# Side-chain swaps in a minibinder against amidotransferase subunit B

Target, aspartyl/glutamyl-tRNA(Asn/Gln) amidotransferase subunit B from Mycoplasmopsis (possibly a single domain): MLDDIHLANYFDSISYPDKDKLSKIFFAEVVSLANSKEMKAYHLNIDPENITKAINLLDEEVISGKSLKKLIPLLVNFKGDIKKLAKQNSLEQISDPNLISNIIKEIIKTNSELVKEYPTRQEKVLKFVLGKLMKDTGGQVNPTVANEIAIKSLDEVFK

Starting minibinder, 94 residues: SSRRLRILLMLVKIIIGLRNLKGKYGLADEEPPEEQLKELQNLSNKKPDEAKKGALEILDRALEFFKEKMKGKPEDFEKIKAEIERLKKEVEAI

Here is the predicted structure of the unmutated complex.
Amino acid sequence: MLDDIHLANYFDSISYPDKDKLSKIFFAEVVSLANSKEMKAYHLNIDPENITKAINLLDEEVISGKSLKKLIPLLVNFKGDIKKLAKQNSLEQISDPNLISNIIKEIIKTNSELVKEYPTRQEKVLKFVLGKLMKDTGGQVNPTVANEIAIKSLDEVFK
Amino acid sequence: SSRRLRILLMLVKIIIGLRNLKGKYGLADEEPPEEQLKELQNLSNKKPDEAKKGALEILDRALEFFKEKMKGKPEDFEKIKAEIERLKKEVEAI
């Protein structure tokens, strides 16, 4: 980056408070995309404000990290509403706590032999429940909501 | 038990499938009635047979929505119909 003043200027044009997080995303996703097209990142025609908005969607857990990887290429030549673009491309996570809770409760019920280890192996059982939920839903469920519900559900079963 | 889990995961699949169809055919701004979103959420509280019936009704209403919106695009509607019928077959198998 230091040997390319245009790349440095482009990176600096992206407004985001956590510069370390921005740098990781910028190089992993934007520069990587540019390299795959044999272009410079500043020639992709991705507006810097749209990179910020995409990262904000990740921070708000509207989209997952895997979905951010799919969203960034869609920003090439894009003008418009980033949330709408994510919606149009099915990148939004499912966050309904009632649906997520019902799925988690059924996972707990149908895997009782492993789940019964929860009092002595809490991290192992939690990882299993969340892993199965994510596998079964194709990673489309909000992980923070899922984690909170899974802990609450497991704690209630084993009080 | 496993039947209940299969229907709940099918509700997730329906949500994703209908979003994909609306996005692919330029209808993402056409929100389904707010009642349909509440119905999807409420189906997760129902017994499997009731949730199955509700899921089929939602897919039928979605098909009518696409039929109206795609009146000038019969080839696109036939592709949408095929995808909704595929989802209905999966629901019926539960």
């Amino acid at each position: 980056m230091l040997d390319d003043i245009h790349l440095a200027n482009y990176f600096d044009s992206i407004s985001y408070p956590d510069k370390d997080k921005l740098s990781k995303i910028f190089f992993a996703e934007v520069v990587s995309l540019a390299n795959s097209k044999e272009m410079k990142a500043y020639h992709l025609n991705i507006d810097p404000e749209n990179i910020t908005k995409a990262i904000n969607l990740l921070d708000e857990e509207v989209i997952s990290g895997k979905s951010l990887k799919k969203l960034i290429p869609l920003l090439v030549n894009f003008k418009g509403d980033i949330k709408k673009l994510a919606k149009q491309n099915s990148l939004e996570q499912i966050s309904d706590p009632n649906l997520i809770s019902n799925i988690i409760k059924e996972i707990i019920k149908t895997n009782s032999e492993l789940v019964k280890e929860y009092p002595t192996r809490q991290e192992k059982v939690l990882k299993f429940v969340l892993g199965k939920l994510m596998k079964d839903t194709g990673g489309q469920v909000n992980p923070t909501v899922a984690n909170e519900i899974a802990i609450k559900s497991l704690d209630e079963v084993f009080k | 038990s496993s039947r209940r889990l299969r229907i709940l995961l099918m509700l997730v699949k329906i949500i994703i499938g209908l979003r994909n169809l609306k996005g692919k055919y330029g209808l993402a701004d056409e929100e389904p009635p707010e009642e349909q979103l509440k119905e999807l959420q409420n189906l997760s509280n129902k017994k499997p047979d009731e949730a199955k019936k509700g899921a089929l009704e939602i897919l039928d209403r979605a098909l009518e929505f696409f039929k109206e919106k795609m009146k000038g695009k019969p080839e696109d509607f036939e592709k949408i119909k095929a995808e909704i019928e595929r989802l209905k077959k999966e629901v019926e198998a539960i």

The site combines nonpolar target residues (I94, L99, I103, I107) with polar and charged neighbors. Binder helix 1 lies across it, from R4 at target E106 to N20 at target S90. The following binder loop reaches target K84, K87 and Q88, while helix 2 meets target D96, N98, L99 and N102.

All structures and outcomes here are computational predictions, untested by experiment. Each variant is compared with its parent, the best design up to that point.

## R4N+L5F+L9N

With R4N+L5F+L9N in helix 1, computed binding goes down sharply. In the parent, R4 forms a salt bridge with target E106, L5 rests against target E106 and I107, and L9 against target I103 and D136. The variant has no reliable placement. Lost charge, aromatic bulk and a polar replacement for leucine could each contribute.

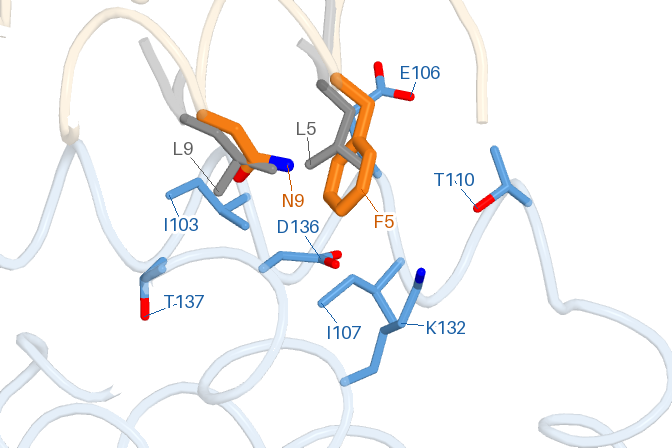
L5F and L9N near target I103, E106, I107 and D136, with old side chains gray, new ones orange and target residues blue. Each close-up shows one of several predicted models, with close polar atoms joined by dashes; the text follows the consensus of the predictions, so the two can differ.

## L5P+G23T+D29Y

L5P+G23T+D29Y also sends computed binding far down, and the model cannot position the binder with confidence. Proline removes the leucine contacts and may distort helix 1. Threonine adds bulk where G23 grazes target Q88, and tyrosine cannot make loop residue D29's salt bridge with target K84. These effects cannot be separated.

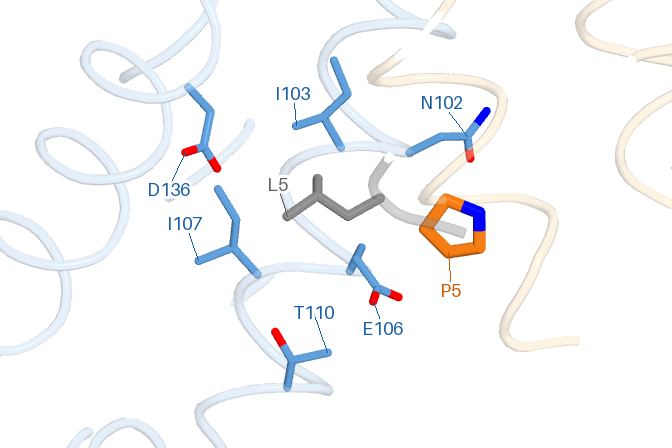
L5P beside target I103, E106 and I107.

## V12A+I16Q+S44I

For V12A+I16Q+S44I, computed binding goes down. In helix 1, A12 keeps target I94 and L99 but loses T137, while Q16 trades contact with target Q140 for hydrogen bonds to the backbone of target Q93 and S95. In helix 2, I44 loses serine's hydrogen bonds to target N98 and N102. The binder shifts, and the new polar contacts apparently fail to compensate.

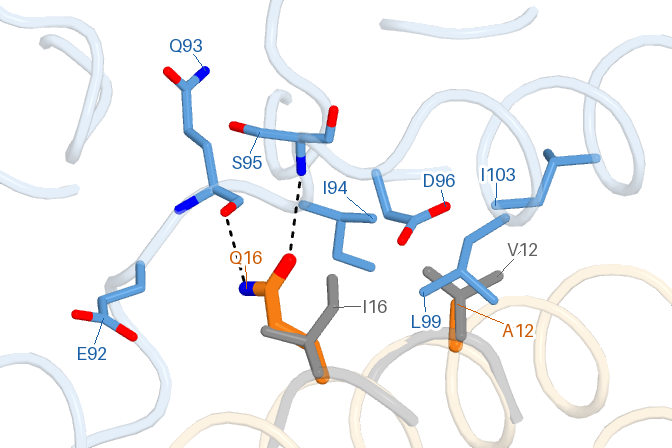
I16Q and V12A near target Q93, I94, S95 and L99, with the old binder superimposed on the new pose.

## L11D+A28E

The pair L11D+A28E brings a steep fall in computed binding, leaving no dependable model of the complex. Parent L11, in helix 1, only brushes target L99, and loop residue A28 lies against target Q88. Both swaps add negative charge. Aspartate is a plausible culprit, since it favors helices poorly and is costly to bury.

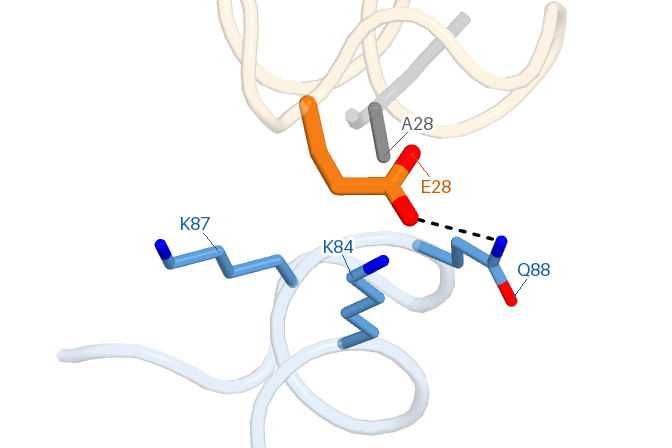
A28E near target K84, K87 and Q88.

## N20G+G23A

With N20G+G23A, late in helix 1, computed binding goes up, and this variant becomes the parent. G20 gives up asparagine's hydrogen bonds to target S90, while A23 rests on target N89, where glycine only skimmed target Q88. A small methyl group may improve the fit and steady the helix, though neither swap is tested alone.

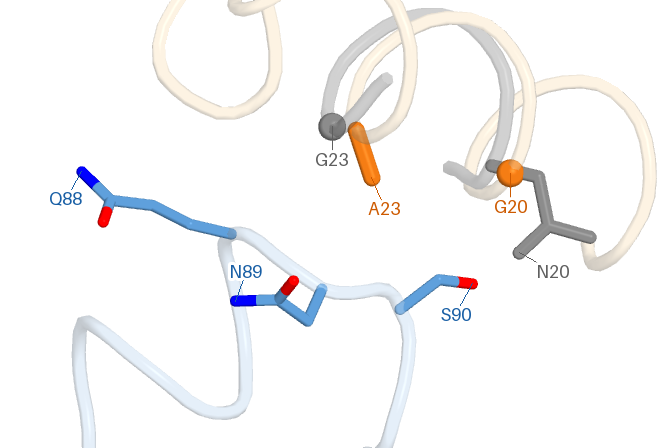
G23A and N20G beside target Q88, N89 and S90.

## L5T+Q41V+E64A

L5T+Q41V+E64A takes computed binding down a long way. T5 scarcely reaches target E106, which leucine packed against, and binder V12 loses target I94. In helix 2, V41 exchanges a backbone hydrogen bond with target N98 for packing on target D96 and L99. Position 64, in helix 3, has no lasting target contact either way. The parent stays.

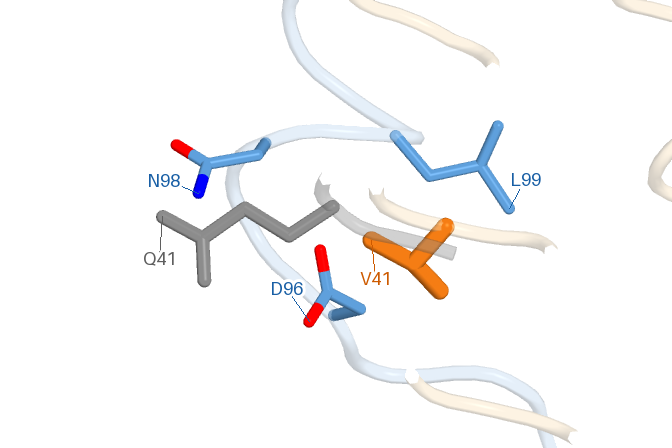
Q41V beside target D96, N98 and L99.

## E34D+L37E+Q41V

Under E34D+L37E+Q41V, computed binding goes up, and all three swaps are carried forward. Loop residue D34 forms a salt bridge with target K87 that the longer glutamate lacked. In helix 2, E37 loses leucine's faint contact with target D96, and V41 again meets target D96 and L99. The salt bridge and nonpolar packing may both help. Because Q41V is tolerated here, L5T is the likelier cause of the preceding drop.

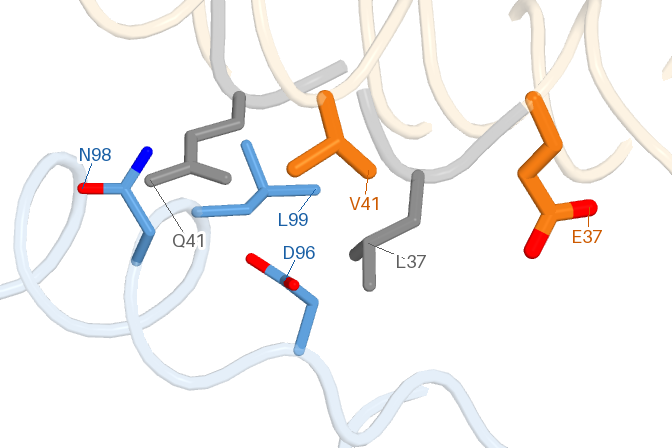
Q41V and L37E with target D96, N98 and L99.

## A28E+D34K

After the loop swaps A28E+D34K, computed binding holds about level, and the parent is kept. K34 loses the salt bridge to target K87, but E28 forms one in place of alanine's contact with target Q88. Several helix 1 contacts also rearrange. One acid apparently substitutes for another, and this tolerance of E28 points toward L11D in the earlier pairing.

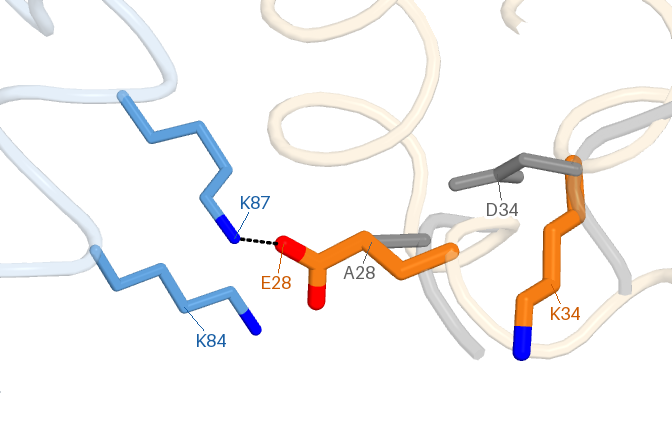
A28E and D34K near target K84 and K87, with the old binder overlaid on the new pose.

## L5A+A23M

Combining L5A+A23M in helix 1 drives computed binding sharply down. A5 loses target I107 and hardly reaches target E106, although binder L8 now meets E106. M23 keeps alanine's contact with target N89. The missing leucine packing is the most evident explanation, but methionine may add a cost.

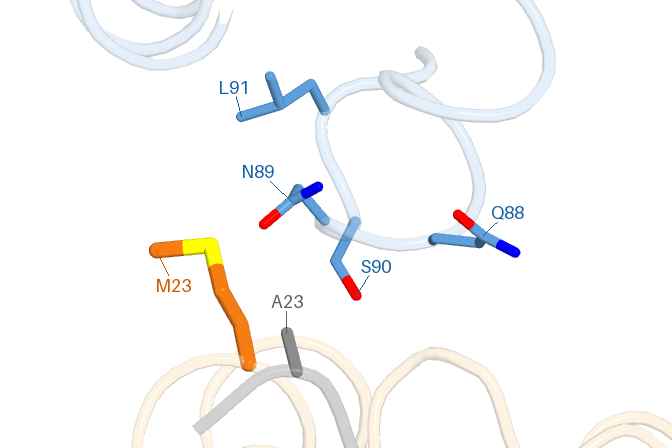
A23M beside target Q88, N89, S90 and L91.

## I58V+F65W

I58V+F65W leaves computed binding essentially unchanged and is not adopted. Both positions lie in helix 3 and make no persistent target contact before or after, which probably explains why a smaller aliphatic group and a larger ring matter little.

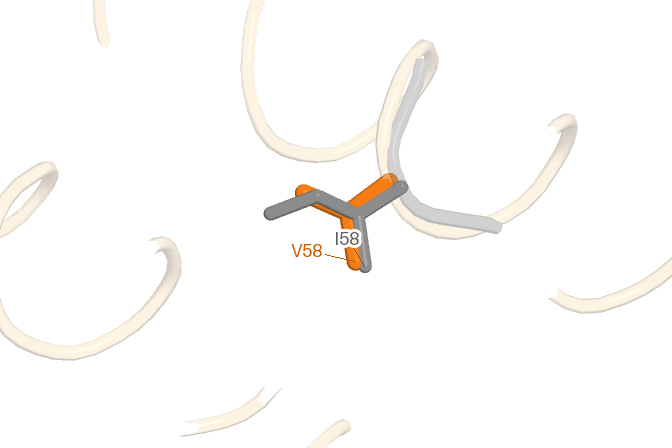
I58V, with no target residue close enough to draw.

## S2H+D34E

With S2H+D34E, computed binding barely moves, so the parent stands. Near the binder's N terminus, H2 leans on target T110 instead of hydrogen bonding to target E106. Loop residue E34 only grazes target K87, losing the salt bridge, while binder L8 gains target E106. Either the lost polar contacts matter little or the new packing offsets them.

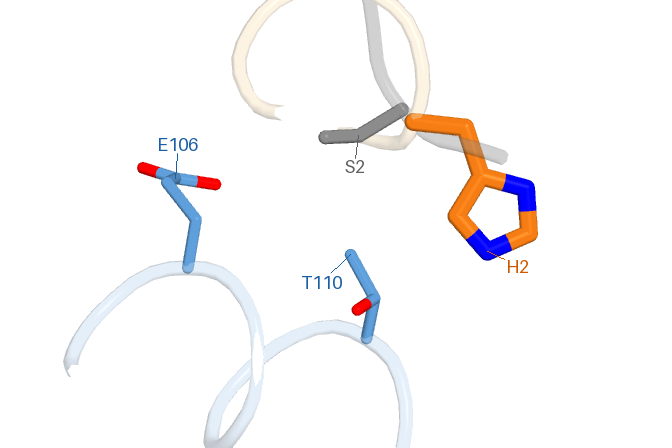
S2H near target E106 and T110.

## S2G+A28V+V41A

The set S2G+A28V+V41A makes no clear difference to computed binding and is left behind. G2 loses the hydrogen bond to target E106. V28 adds contact with target K87 while keeping Q88. A41 retains target D96 but releases L99, which binder L11 now touches. These small exchanges may cancel, and valine at 41 appears dispensable.

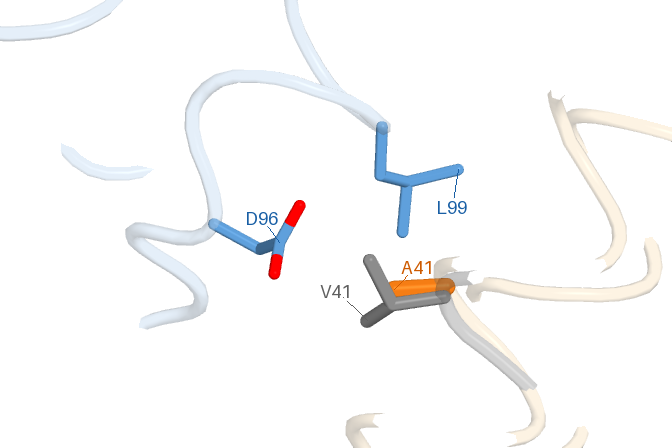
V41A beside target D96 and L99.

## A23M+V41T+N45H

Computed binding for A23M+V41T+N45H goes down. M23 moves off target N89 toward target K70 and L91, while T41 keeps valine's partners. In helix 2, H45 leans on target N98 without asparagine's hydrogen bonds to target N98 and N102, and binder S44 loses packing on N102. Disruption of this polar patch is a plausible cause. The drop is milder than with L5A+A23M, further implicating L5A there.

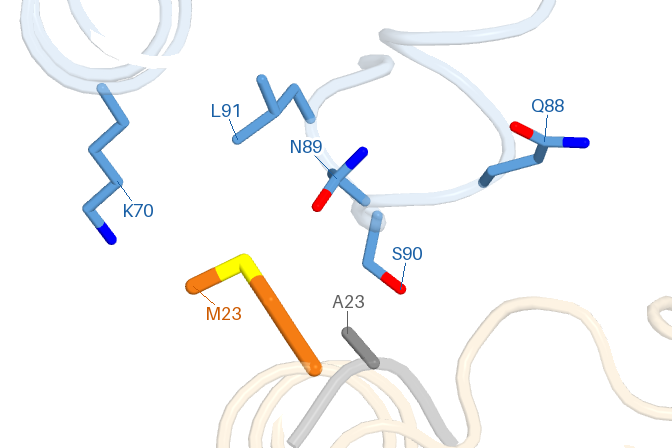
A23M with target K70, N89 and L91.

## S2D+R4F+A23Q

On making S2D+R4F+A23Q, computed binding again goes down. D2 loses the hydrogen bond to target E106, and F4 touches that glutamate without arginine's salt bridge. Q23 makes only glancing contacts around target N89, and binder N45 loses its hydrogen bond to target N98. A more negative binder tip probably suits E106 poorly, though glutamine may also fit badly.

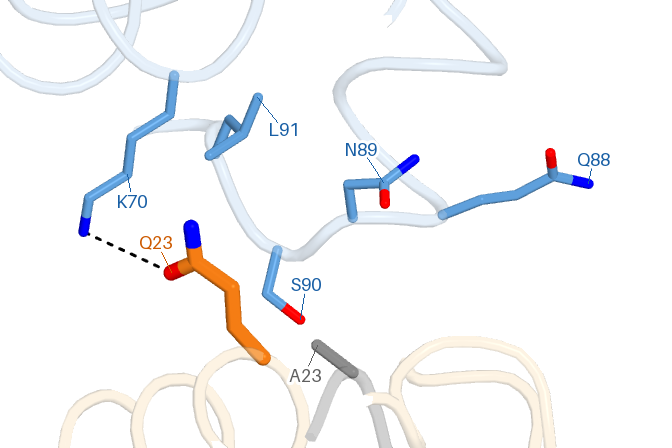
A23Q near target K70, N89, S90 and L91.

## L9K+V12I+S44H

L9K+V12I+S44H pushes computed binding down steeply. K9 forms a salt bridge with target D136, where leucine simply packed, but approaches the like-charged target K132. I12 adds contact with target I103. H44 keeps hydrogen bonds to target N102 but trades target L99 for N98, and binder N45 loses its bond to N98. Repulsion or crowding may outweigh the added contacts.

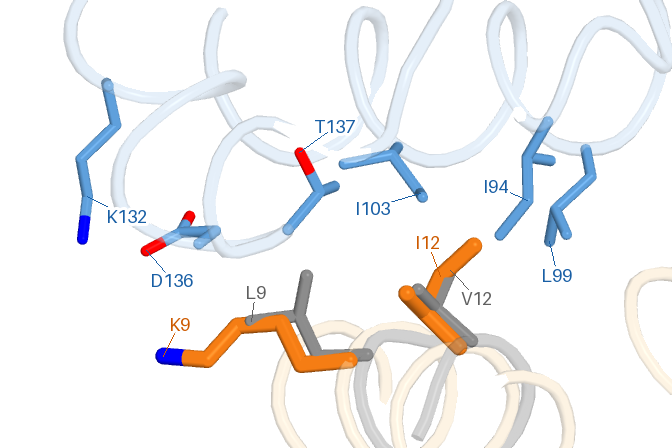
V12I and L9K among target L99, I103, K132 and D136.

## E31P+P32E+E92K

With E31P+P32E+E92K, computed binding stays much the same, and the parent is retained. Binder positions 31 and 32 in the loop and 92 in helix 4 have no stable target contacts in either design. Moving the proline and reversing a charge apparently matter little here.

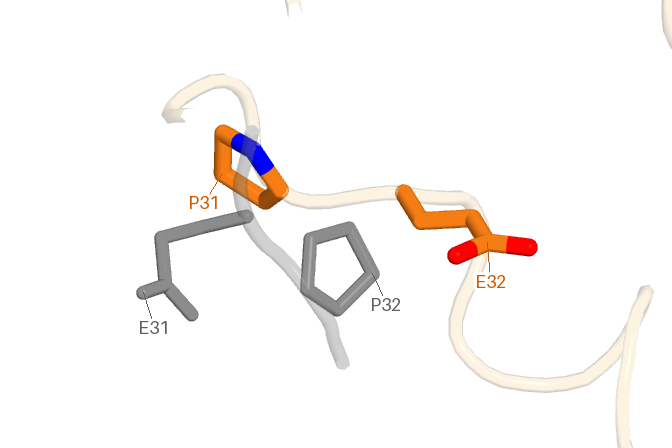
P32E and E31P, with the old binder superimposed on the new pose and no target residue near enough to show.

## Resulting design

The best design carries N20G+G23A+E34D+L37E+Q41V. Its computed binding is far above the start's, and its interface is predicted with confidence.

Sequence: SSRRLRILLMLVKIIIGLRGLKAKYGLADEEPPDEQEKELVNLSNKKPDEAKKGALEILDRALEFFKEKMKGKPEDFEKIKAEIERLKKEVEAI

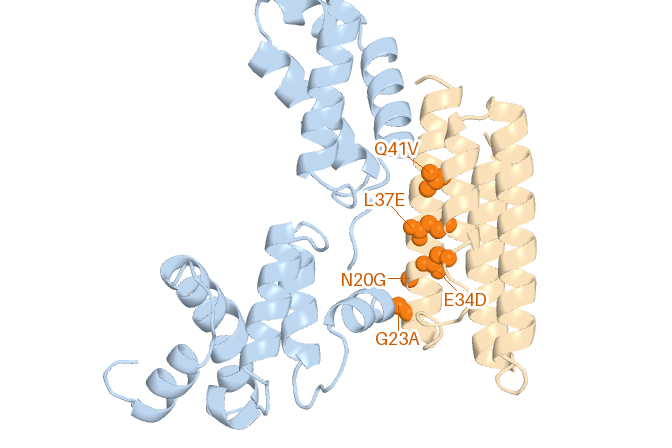
The whole final complex, with the target pale blue, the binder pale orange and side chains that differ from the start as orange spheres.

## What the predictions favor

The predictions favor a nonpolar face on binder helix 1: L5 at target E106 and I107, L8 at target N102 and I103, L9 at target D136, and V12, I15 and I16 around target I94. Every variant replacing L5 lowers computed binding sharply, although each includes other swaps.

Around this face, the model prefers binder R4 opposite target E106, and small polar S44 and N45 hydrogen bonding to target N102 and N98. Alanine suits binder position 23, and valine or alanine suits 41. A loop acid, at binder position 34 or 28, can pair with target K87. Binder position 2 accepts histidine or glycine, and the sampled swaps at 31, 32, 58, 65 and 92 appear neutral.

Since all swaps come in groups, the cautions are inferences. The predictions argue against replacing L5 or R4, putting polar or charged residues at binder positions 9 and 11, enlarging A23, and placing bulky side chains at 44 or 45.